Mutating a nanobody against a stage 0 sporulation protein A homolog

The target is a stage 0 sporulation protein A homolog from Bacillota.

Target sequence: MNINEMTVLICDDSMFARKKLSMSISGFGVKAVYEAADGEEAVSKYKEFKPDVVFMDIIMPKVTGIEALKQIIAEDPDAKVIMASSVGTQSHLKDALKSGAVDFLQKPIADNDALNVLENVAKGVL

Starting nanobody, numbered sequentially along the chain: QVQLQESGGGLVQPGGSLRLSCAASGDLSLVSREGWYRQAPGHQRELVAVKFLSGSTNYTESVKGRFTISRDNARKMVYLQMNSLKPEDTAVYYCNAKVIKIKDGPVEAYEYWGQGTQVTVSS

Backbone model:
């Protein structure tokens, strides 16, 4: 598929980080960008919009990013969820990857890293 | 530091089989994914197969049903079993790993590549 046909969900409880990434991704010419500020909203919006790619912060209120990942994967085993974090423990990251996250990005997410993820999903690599 | 080394390439007849091996050394404690890529002369490097920490796998369409990626955790080895080989499978094959490292707070991701092993399927 082409990047201009892709839909993206961005899940981060930081409004600044979320809006910054949303602006970058919109600048790549994707079809739509959806946003979630907590894990509960992330799961709800995944079910509603079925985005092609999810960027998921590990630490969020209500439902954590790892719990949201597990719920999303239970609903859609083919979900393309990329976990993001600036800090973490090896056990949390291992749990996310074992639960089905397809990639991990260090925060702050650089534009070229986000674009590379979108390109890899579009090519069927992820 | 992580080092990857491929072996098992060679010359094979169409319809034959090869098993590629990738030996890994160094800090592989948290590997998000491991894979095999290939590059034919004059072409871009392309993904062949990937295995995720979840246990799921993905393959490029042209090798589905013929190639199988697997891992031996005890030996730190990744394999690519290649069956029913075709001349269009001729390429240099590279193993690849994405490794996540945690250093007193920051989380860093690194991608490592082997030097490649030649597979030639004679027509």
């Amino acid at each position: 598929m082409n990047i201009n046909e892709m839909t993206v969900l961005i899940c981060d409880d930081s409004m600044f980080a979320r809006k910054k990434l949303s602006m970058s991704i919109s600048g790549f010419g994707v079809k739509a960008v959806y946003e979630a500020a907590d894990g509960e909203e992330a799961v709800s919006k995944y079910k509603e919009f079925k985005p092609d790619v999810v960027f998921m912060d590990i630490i969020m209120p209500k439902v954590t990013g790892i719990e949201a990942l597990k719920q999303i994967i239970a609903e859609d085993p083919d979900a393309k969820v990329i976990m993001a974090s600036s800090v973490g423990t090896q056990s949390h990251l291992k749990d996310a990857l074992k639960s089905g996250a397809v990639d991990f990005l260090q925060k702050p997410i650089a534009d070229n890293d986000a674009l590379n993820v979108l390109e890899n999903v579009a090519k069927g690599v992820l | 530091q992580v080092q990857l080394q491929e072996s098992g390439g060679g010359l094979v007849q169409p319809g034959g089989s090869l098993r590629l091996s990738c030996a890994a050394s160094g800090d592989l404690s948290l590997v998000s994914r491991e894979g095999w890529y290939r590059q034919a002369p004059g072409h871009q490097r392309e993904l062949v197969a990937v295995k995720f920490l979840s246990g799921s796998t993905n393959y490029t369409e042209s090798v589905k049903g013929r190639f199988t990626i697997s891992r031996d955790n005890a030996r730190k080895m990744v394999y690519l079993q290649m069956n029913s080989l075709k001349p269009e499978d001729t390429a240099v094959y590279y193993c690849n790993a994405k490794v996540i490292k945690i250093k007193d707070g920051p989380v860093e991701a690194y991608e490592y590549w082997g030097q490649g092993t030649q597979v030639t399927v004679s027509s």

All structures and binding outcomes here come from prediction rather than measurement.

1. S54Y replaces a CDR2 serine that rests against target K98 and forms a backbone hydrogen bond with target L97. The S54Y variant shows poorer predicted binding. No reliable complex emerges, perhaps because a ring cannot fit where the loop runs so close to the target helix. S54 stays.

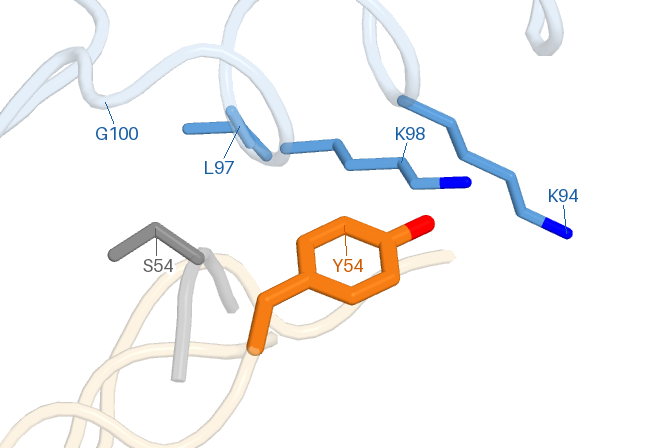
S54Y near target K94, L97, K98 and G100, with the old side chain gray, the new one orange and target residues blue. Only one of the repeated predictions is pictured each time, with dashes for its possible hydrogen bonds; some don't hold up in repeat predictions, and the text doesn't count them.

2. L30I alters a CDR1 leucine lying against L93, K94 and L97 of that helix. In the model, it appears to leave binding essentially unaffected. Isoleucine trades L97 for target Q90, apparently an even exchange, and L30 is retained.

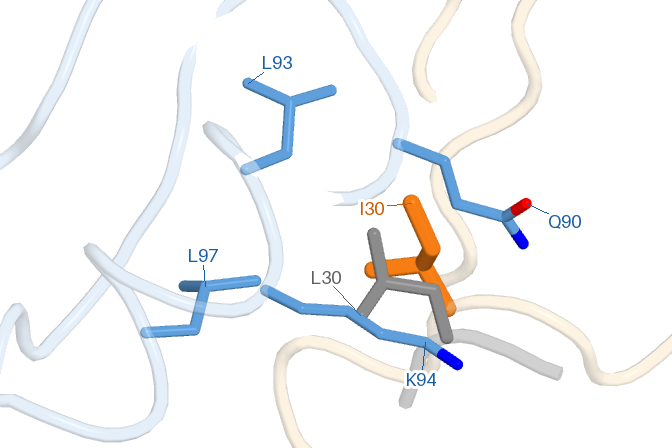
L30I beside target Q90, L93, K94 and L97.

3. L30Q, L53I and V107N come together. Binder L30 and L53 (CDR2) share target K94 and L97, while V107 (CDR3) contacts target V87, L93 and F104. The resulting complex is predicted to be looser than with the best design so far. Its arrangement is uncertain. Polar amides may suit these largely nonpolar surfaces poorly, but no single mutation can be blamed, and none is kept.

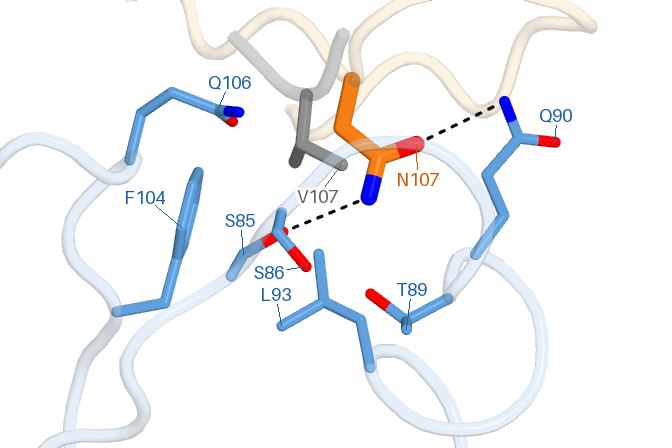
V107N among target S85, S86, T89, Q90, L93, F104 and Q106.

4. L53Y changes the leucine lying across target K94, L97 and K98. Compared with the best design so far, this binder shows a large gain in predicted affinity. Tyrosine keeps the same partners, while binder R33 now packs against target D103 and binder N58 against target V125. The broad ring probably covers the leucine and the lysines' hydrocarbon stems more fully. Y53 is carried forward.

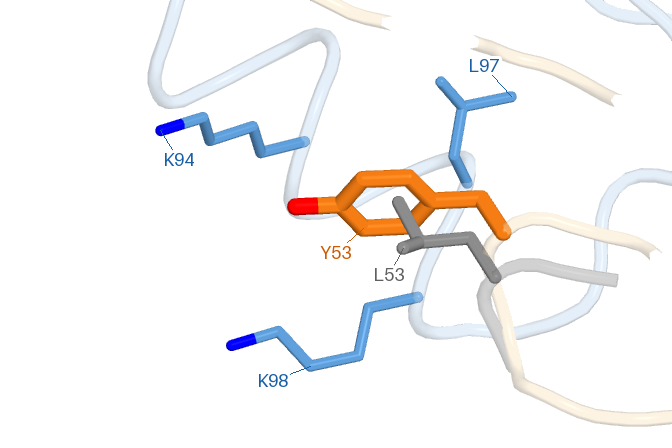
L53Y against target K94, L97 and K98.

5. N58F replaces a CDR2 asparagine that touches target V125 and hydrogen-bonds to the backbone of target G124 and V125. Per the model, binding moves sharply downward. No dependable pose is found. Phenylalanine cannot make those bonds, but its bulk so near the target's C-terminal backbone may be the greater problem. N58 stays.

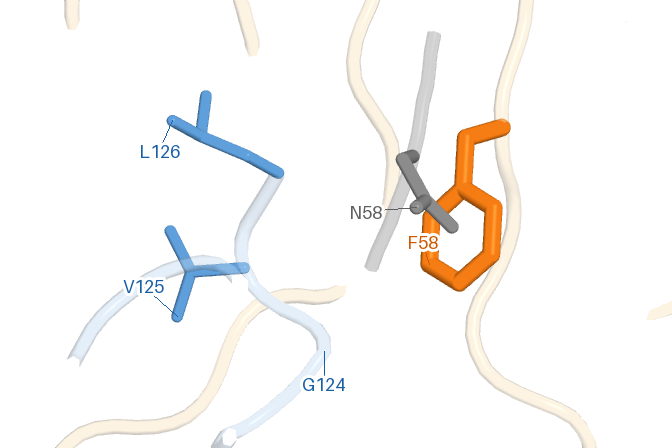
N58F near target G124, V125 and L126.

6. A109V enlarges a CDR3 alanine that contacts target F104 and hydrogen-bonds through the backbone to target Q106. The variant shows better predicted binding. Valine preserves both interactions and adds packing on Q106, and binder K98 gains a hydrogen bond to the target's F104 backbone. A β-branched residue favors an extended chain, which plausibly suits this place beside a target strand. V109 is adopted.

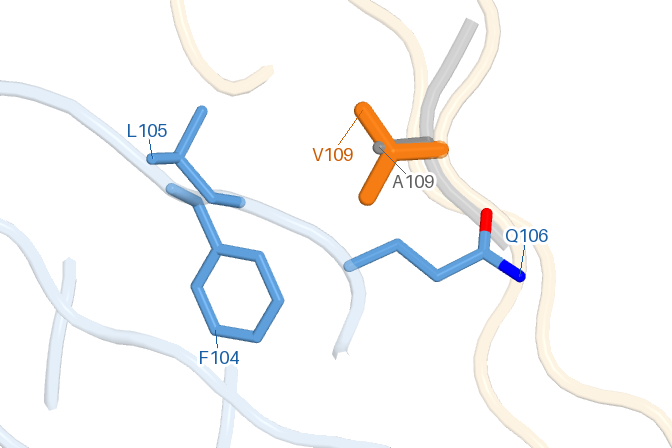
A109V beside target F104, L105 and Q106.

7. R33T removes a CDR1 arginine that lies against target D103 and forms a salt bridge with it. As modeled, this appears to impair binding. Threonine only grazes target V102, and binder K98 loses its bond to target F104. The aspartate seems to need a long, positively charged partner, so R33 remains.

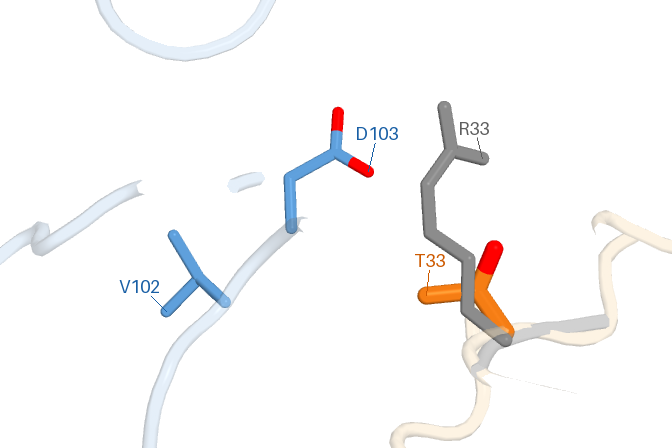
R33T near target V102 and D103.

8. L30M, Y59H and V109Y are combined. Binder L30 sits on the target helix, Y59 (CDR2) brushes target G124 and V125, and V109 engages target F104 and Q106. The modeled complex is likely looser than with the best design so far. M30 exchanges target L93 for Q90, and H59 remains peripheral. Y109 reaches target L105 and the S85 backbone but loses the Q106 hydrogen bond, while binder R33, K98 and I100 each lose contact. The new interactions may not repay these losses, and the set is dropped.

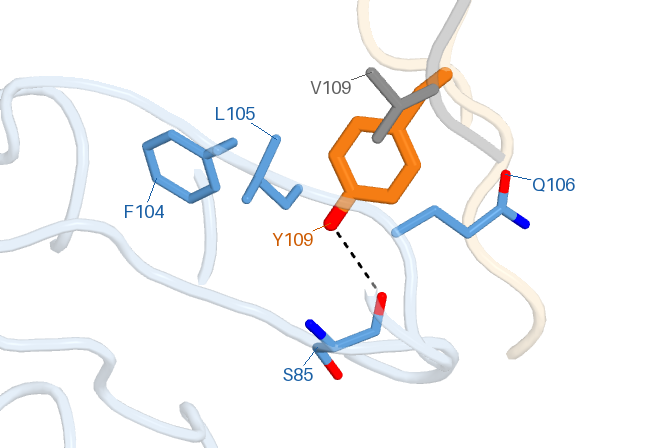
V109Y among target S85, F104, L105 and Q106.

9. S32N, G105F and V109P alter a CDR1 serine touching target L97, a CDR3 glycine whose backbone bonds to target G88, and the valine beside target Q106. This binder shows a large loss of predicted affinity. The pose shifts: N32 bonds to target D103, F105 lies on target S86, V87, Q90 and Q106 without the G88 bond, and P109 makes no lasting contact. Proline lacks an amide hydrogen and phenylalanine lacks glycine's flexibility, so either could disrupt backbone pairing. All three are discarded.

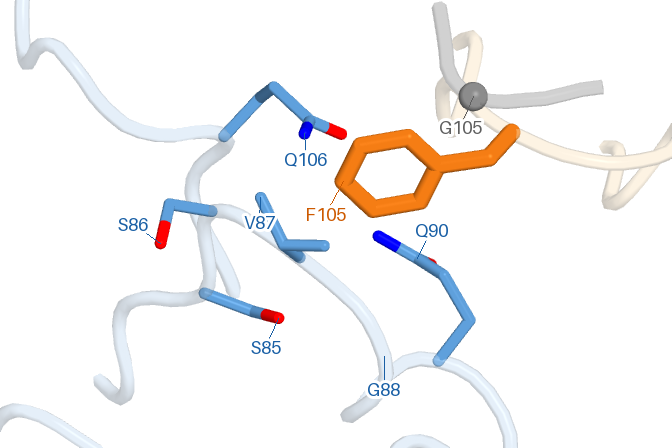
G105F near target S85, S86, V87, G88, Q90 and Q106, with the earlier binder superimposed on the new pose.

10. N58G deletes the side chain that bonds to the backbone of target G124 and V125. Predicted binding moves neither up nor down to any clear degree. Glycine scarcely reaches V125, and binder R33 and T60 lose packing, while binder V107 gains a backbone bond to target Q106. The asparagine's bonds thus seem dispensable, which points to bulk as the trouble with N58F. The best design so far is unchanged.

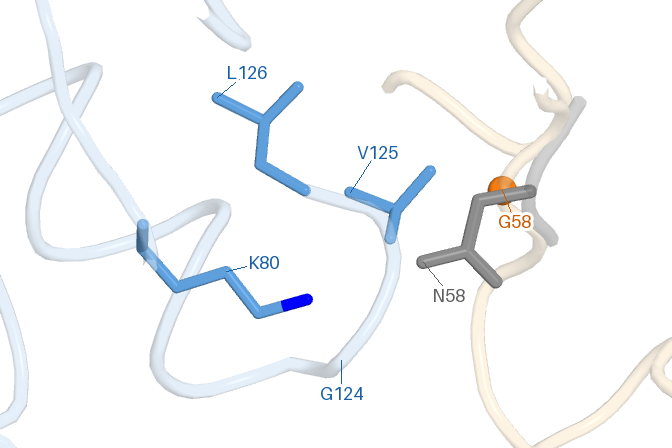
N58G near target K80, G124, V125 and L126.

11. S29I, Y59I and G105S change a CDR1 serine that skims target Q90, the tyrosine at the edge of target G124 and V125, and the glycine bonded to target G88. The variant shows poorer predicted binding. I29 stays marginal, I59 has no stable contact, and S105 loses the G88 bond. Binder R33, N58 and T60 also lose packing. That bond has now vanished with both replacements of G105, suggesting that glycine matters, although neither was tested alone. The set is not kept.

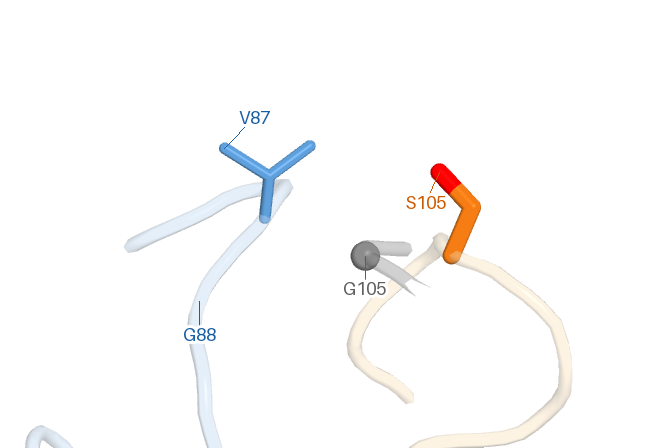
G105S beside target V87 and G88.

12. S56G, I102V and E108T affect a CDR2 serine with no consistent target contact, a CDR3 isoleucine on target T89, Q90 and L93, and a CDR3 glutamate that grazes target Q106. Together they appear to enhance binding in the model. Binder V102 keeps T89 and L93 but gives up Q90, G56 and T108 add no contacts, and binder N58 and T60 each lose an interaction with target V125. These contacts do not explain the gain. All three mutations are carried forward.

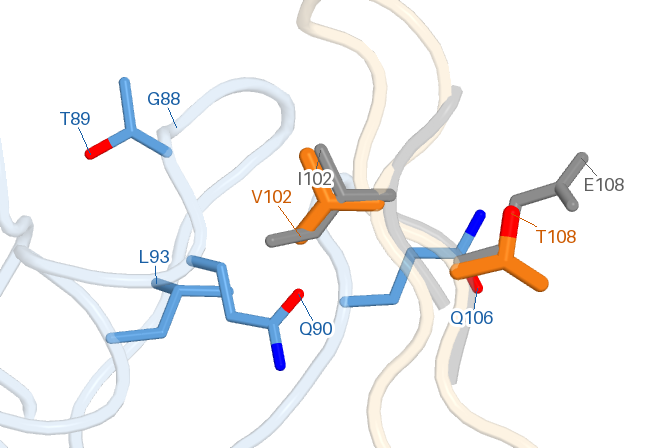
I102V and E108T near target G88, T89, Q90, L93 and Q106.

13. S32L enlarges the serine that touches target L97. The predicted complex is likely looser than with the best design so far. Leucine extends to target D103 and F104, and binder I100 gains target L97, but binder R33 no longer packs on D103. A larger side chain may crowd the aspartate and its partners. S32 stays.

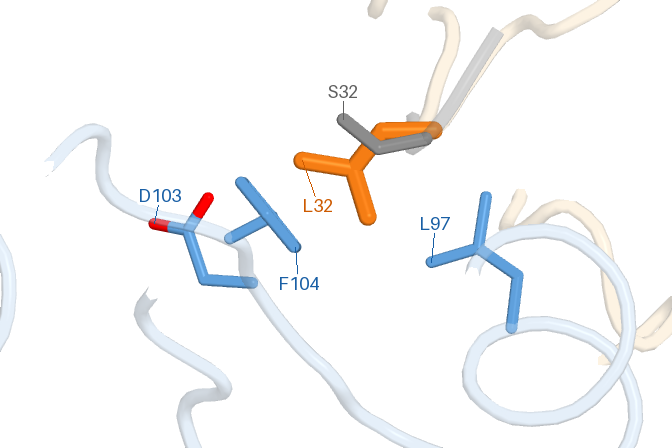
S32L among target L97, D103 and F104.

14. S32Q puts a long polar residue at the same position beside target L97. This binder shows a loss of predicted affinity. Glutamine also reaches target D103 and F104, even hydrogen-bonding to D103, and binder V107 gains a bond to target Q106. However, binder R33 and V50 lose packing, and binder K98 loses its F104 bond. Since polar and nonpolar replacements both fare worse, size is the likely cause, and S32 again stays.

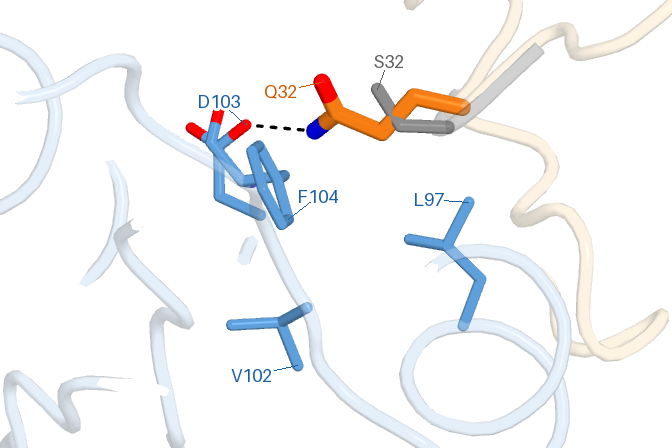
S32Q among target L97, V102, D103 and F104.

15. S32V, K98M and V107Y replace the serine on target L97, the CDR3 lysine salt-bridged to target D103, and the valine nestled among target S86, V87, L93 and F104. Per the model, binding moves steeply downward. The binder cannot be placed with confidence. Losing the charge or overfilling either valine-sized or smaller space could be responsible, but the effects cannot be separated. None is retained.

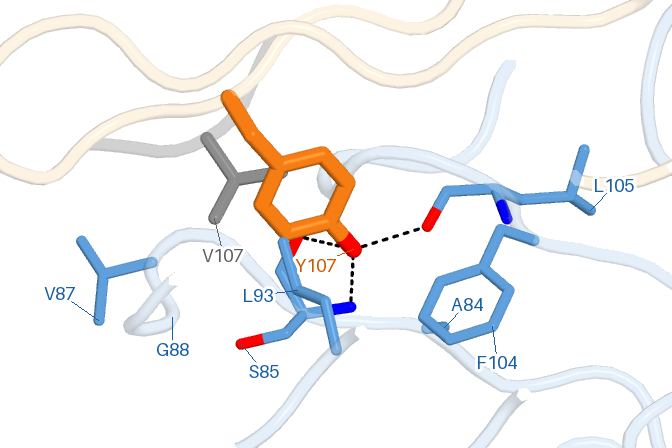
V107Y among target A84, S85, V87, G88, L93, F104 and L105.

16. S32A, N58G and P106I change the serine on target L97, the asparagine now bonded to the backbone of target G124 and L126, and a CDR3 proline that brushes target S86 and V87. The variant shows better predicted binding. A32 keeps L97, while G58 and I106 only skim the target. Binder I100 gains L97, and binder V107 gains a backbone bond to target Q106. N58G alone was neutral in an earlier design, so a small nonpolar residue at 32 or a freer backbone at 106 may be helping, though neither is isolated. All three are adopted.

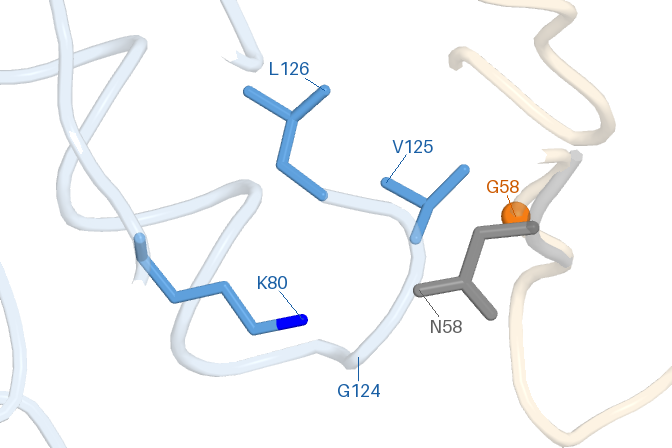
N58G, in this combination, near target K80, G124, V125 and L126.

17. L30I is made in this new background, where leucine still lies on target L93, K94 and L97. In the model, it appears to leave binding about the same. Isoleucine again swaps L97 for Q90, while binder V102 gains target Q90 and binder I100 loses target L97. The changes seem to cancel, and L30 is retained.

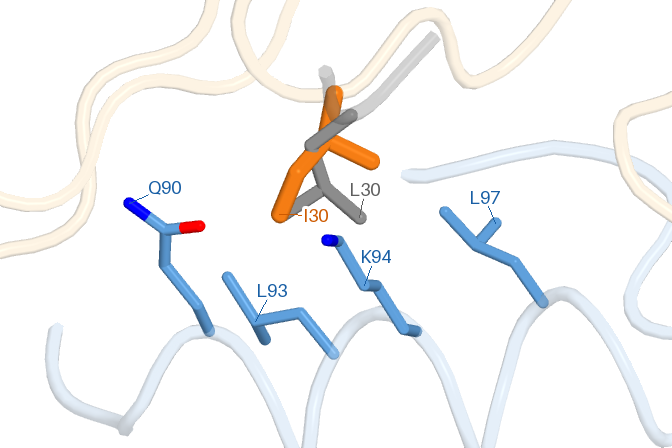
L30I, in this background, beside target Q90, L93, K94 and L97.

The best design overall is variant 16, which carries S32A, L53Y, S56G, N58G, I102V, P106I, E108T and A109V. Its interface is modeled with confidence, and it is predicted to bind far better than the starting nanobody.

Final sequence: QVQLQESGGGLVQPGGSLRLSCAASGDLSLVAREGWYRQAPGHQRELVAVKFYSGGTGYTESVKGRFTISRDNARKMVYLQMNSLKPEDTAVYYCNAKVIKVKDGIVTVYEYWGQGTQVTVSS

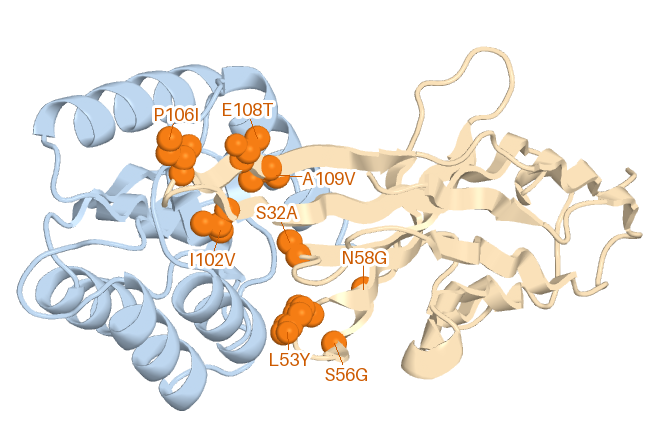
The whole final complex, with the target pale blue, the binder pale orange and side chains that differ from the start as orange spheres.

The predictions favor a binder that covers the target's L93–K98 helical face and neighboring F104 with nonpolar carbon: tyrosine at binder position 53, leucine or isoleucine at 30, and aliphatic residues at 100, 102, 107 and 109. They favor positive charge opposite target D103, supplied by binder R33 and K98, with the clearer evidence for R33. The preferred CDR3 also makes backbone hydrogen bonds to target S86, G88 and Q106 through G105, V107 and V109, while binder L47, V50 and F52 cover target V102, V125 and L126.

The predictions disfavor side chains as large as leucine at binder position 32, aromatic rings at 54 and 58, and loss of the arginine at 33. Less certainly, because these were tested only in combination, they argue against replacing G105, or putting asparagine or tyrosine at 107 or proline or tyrosine at 109. Extra contacts made by a larger residue often do not pay when its neighbors lose theirs.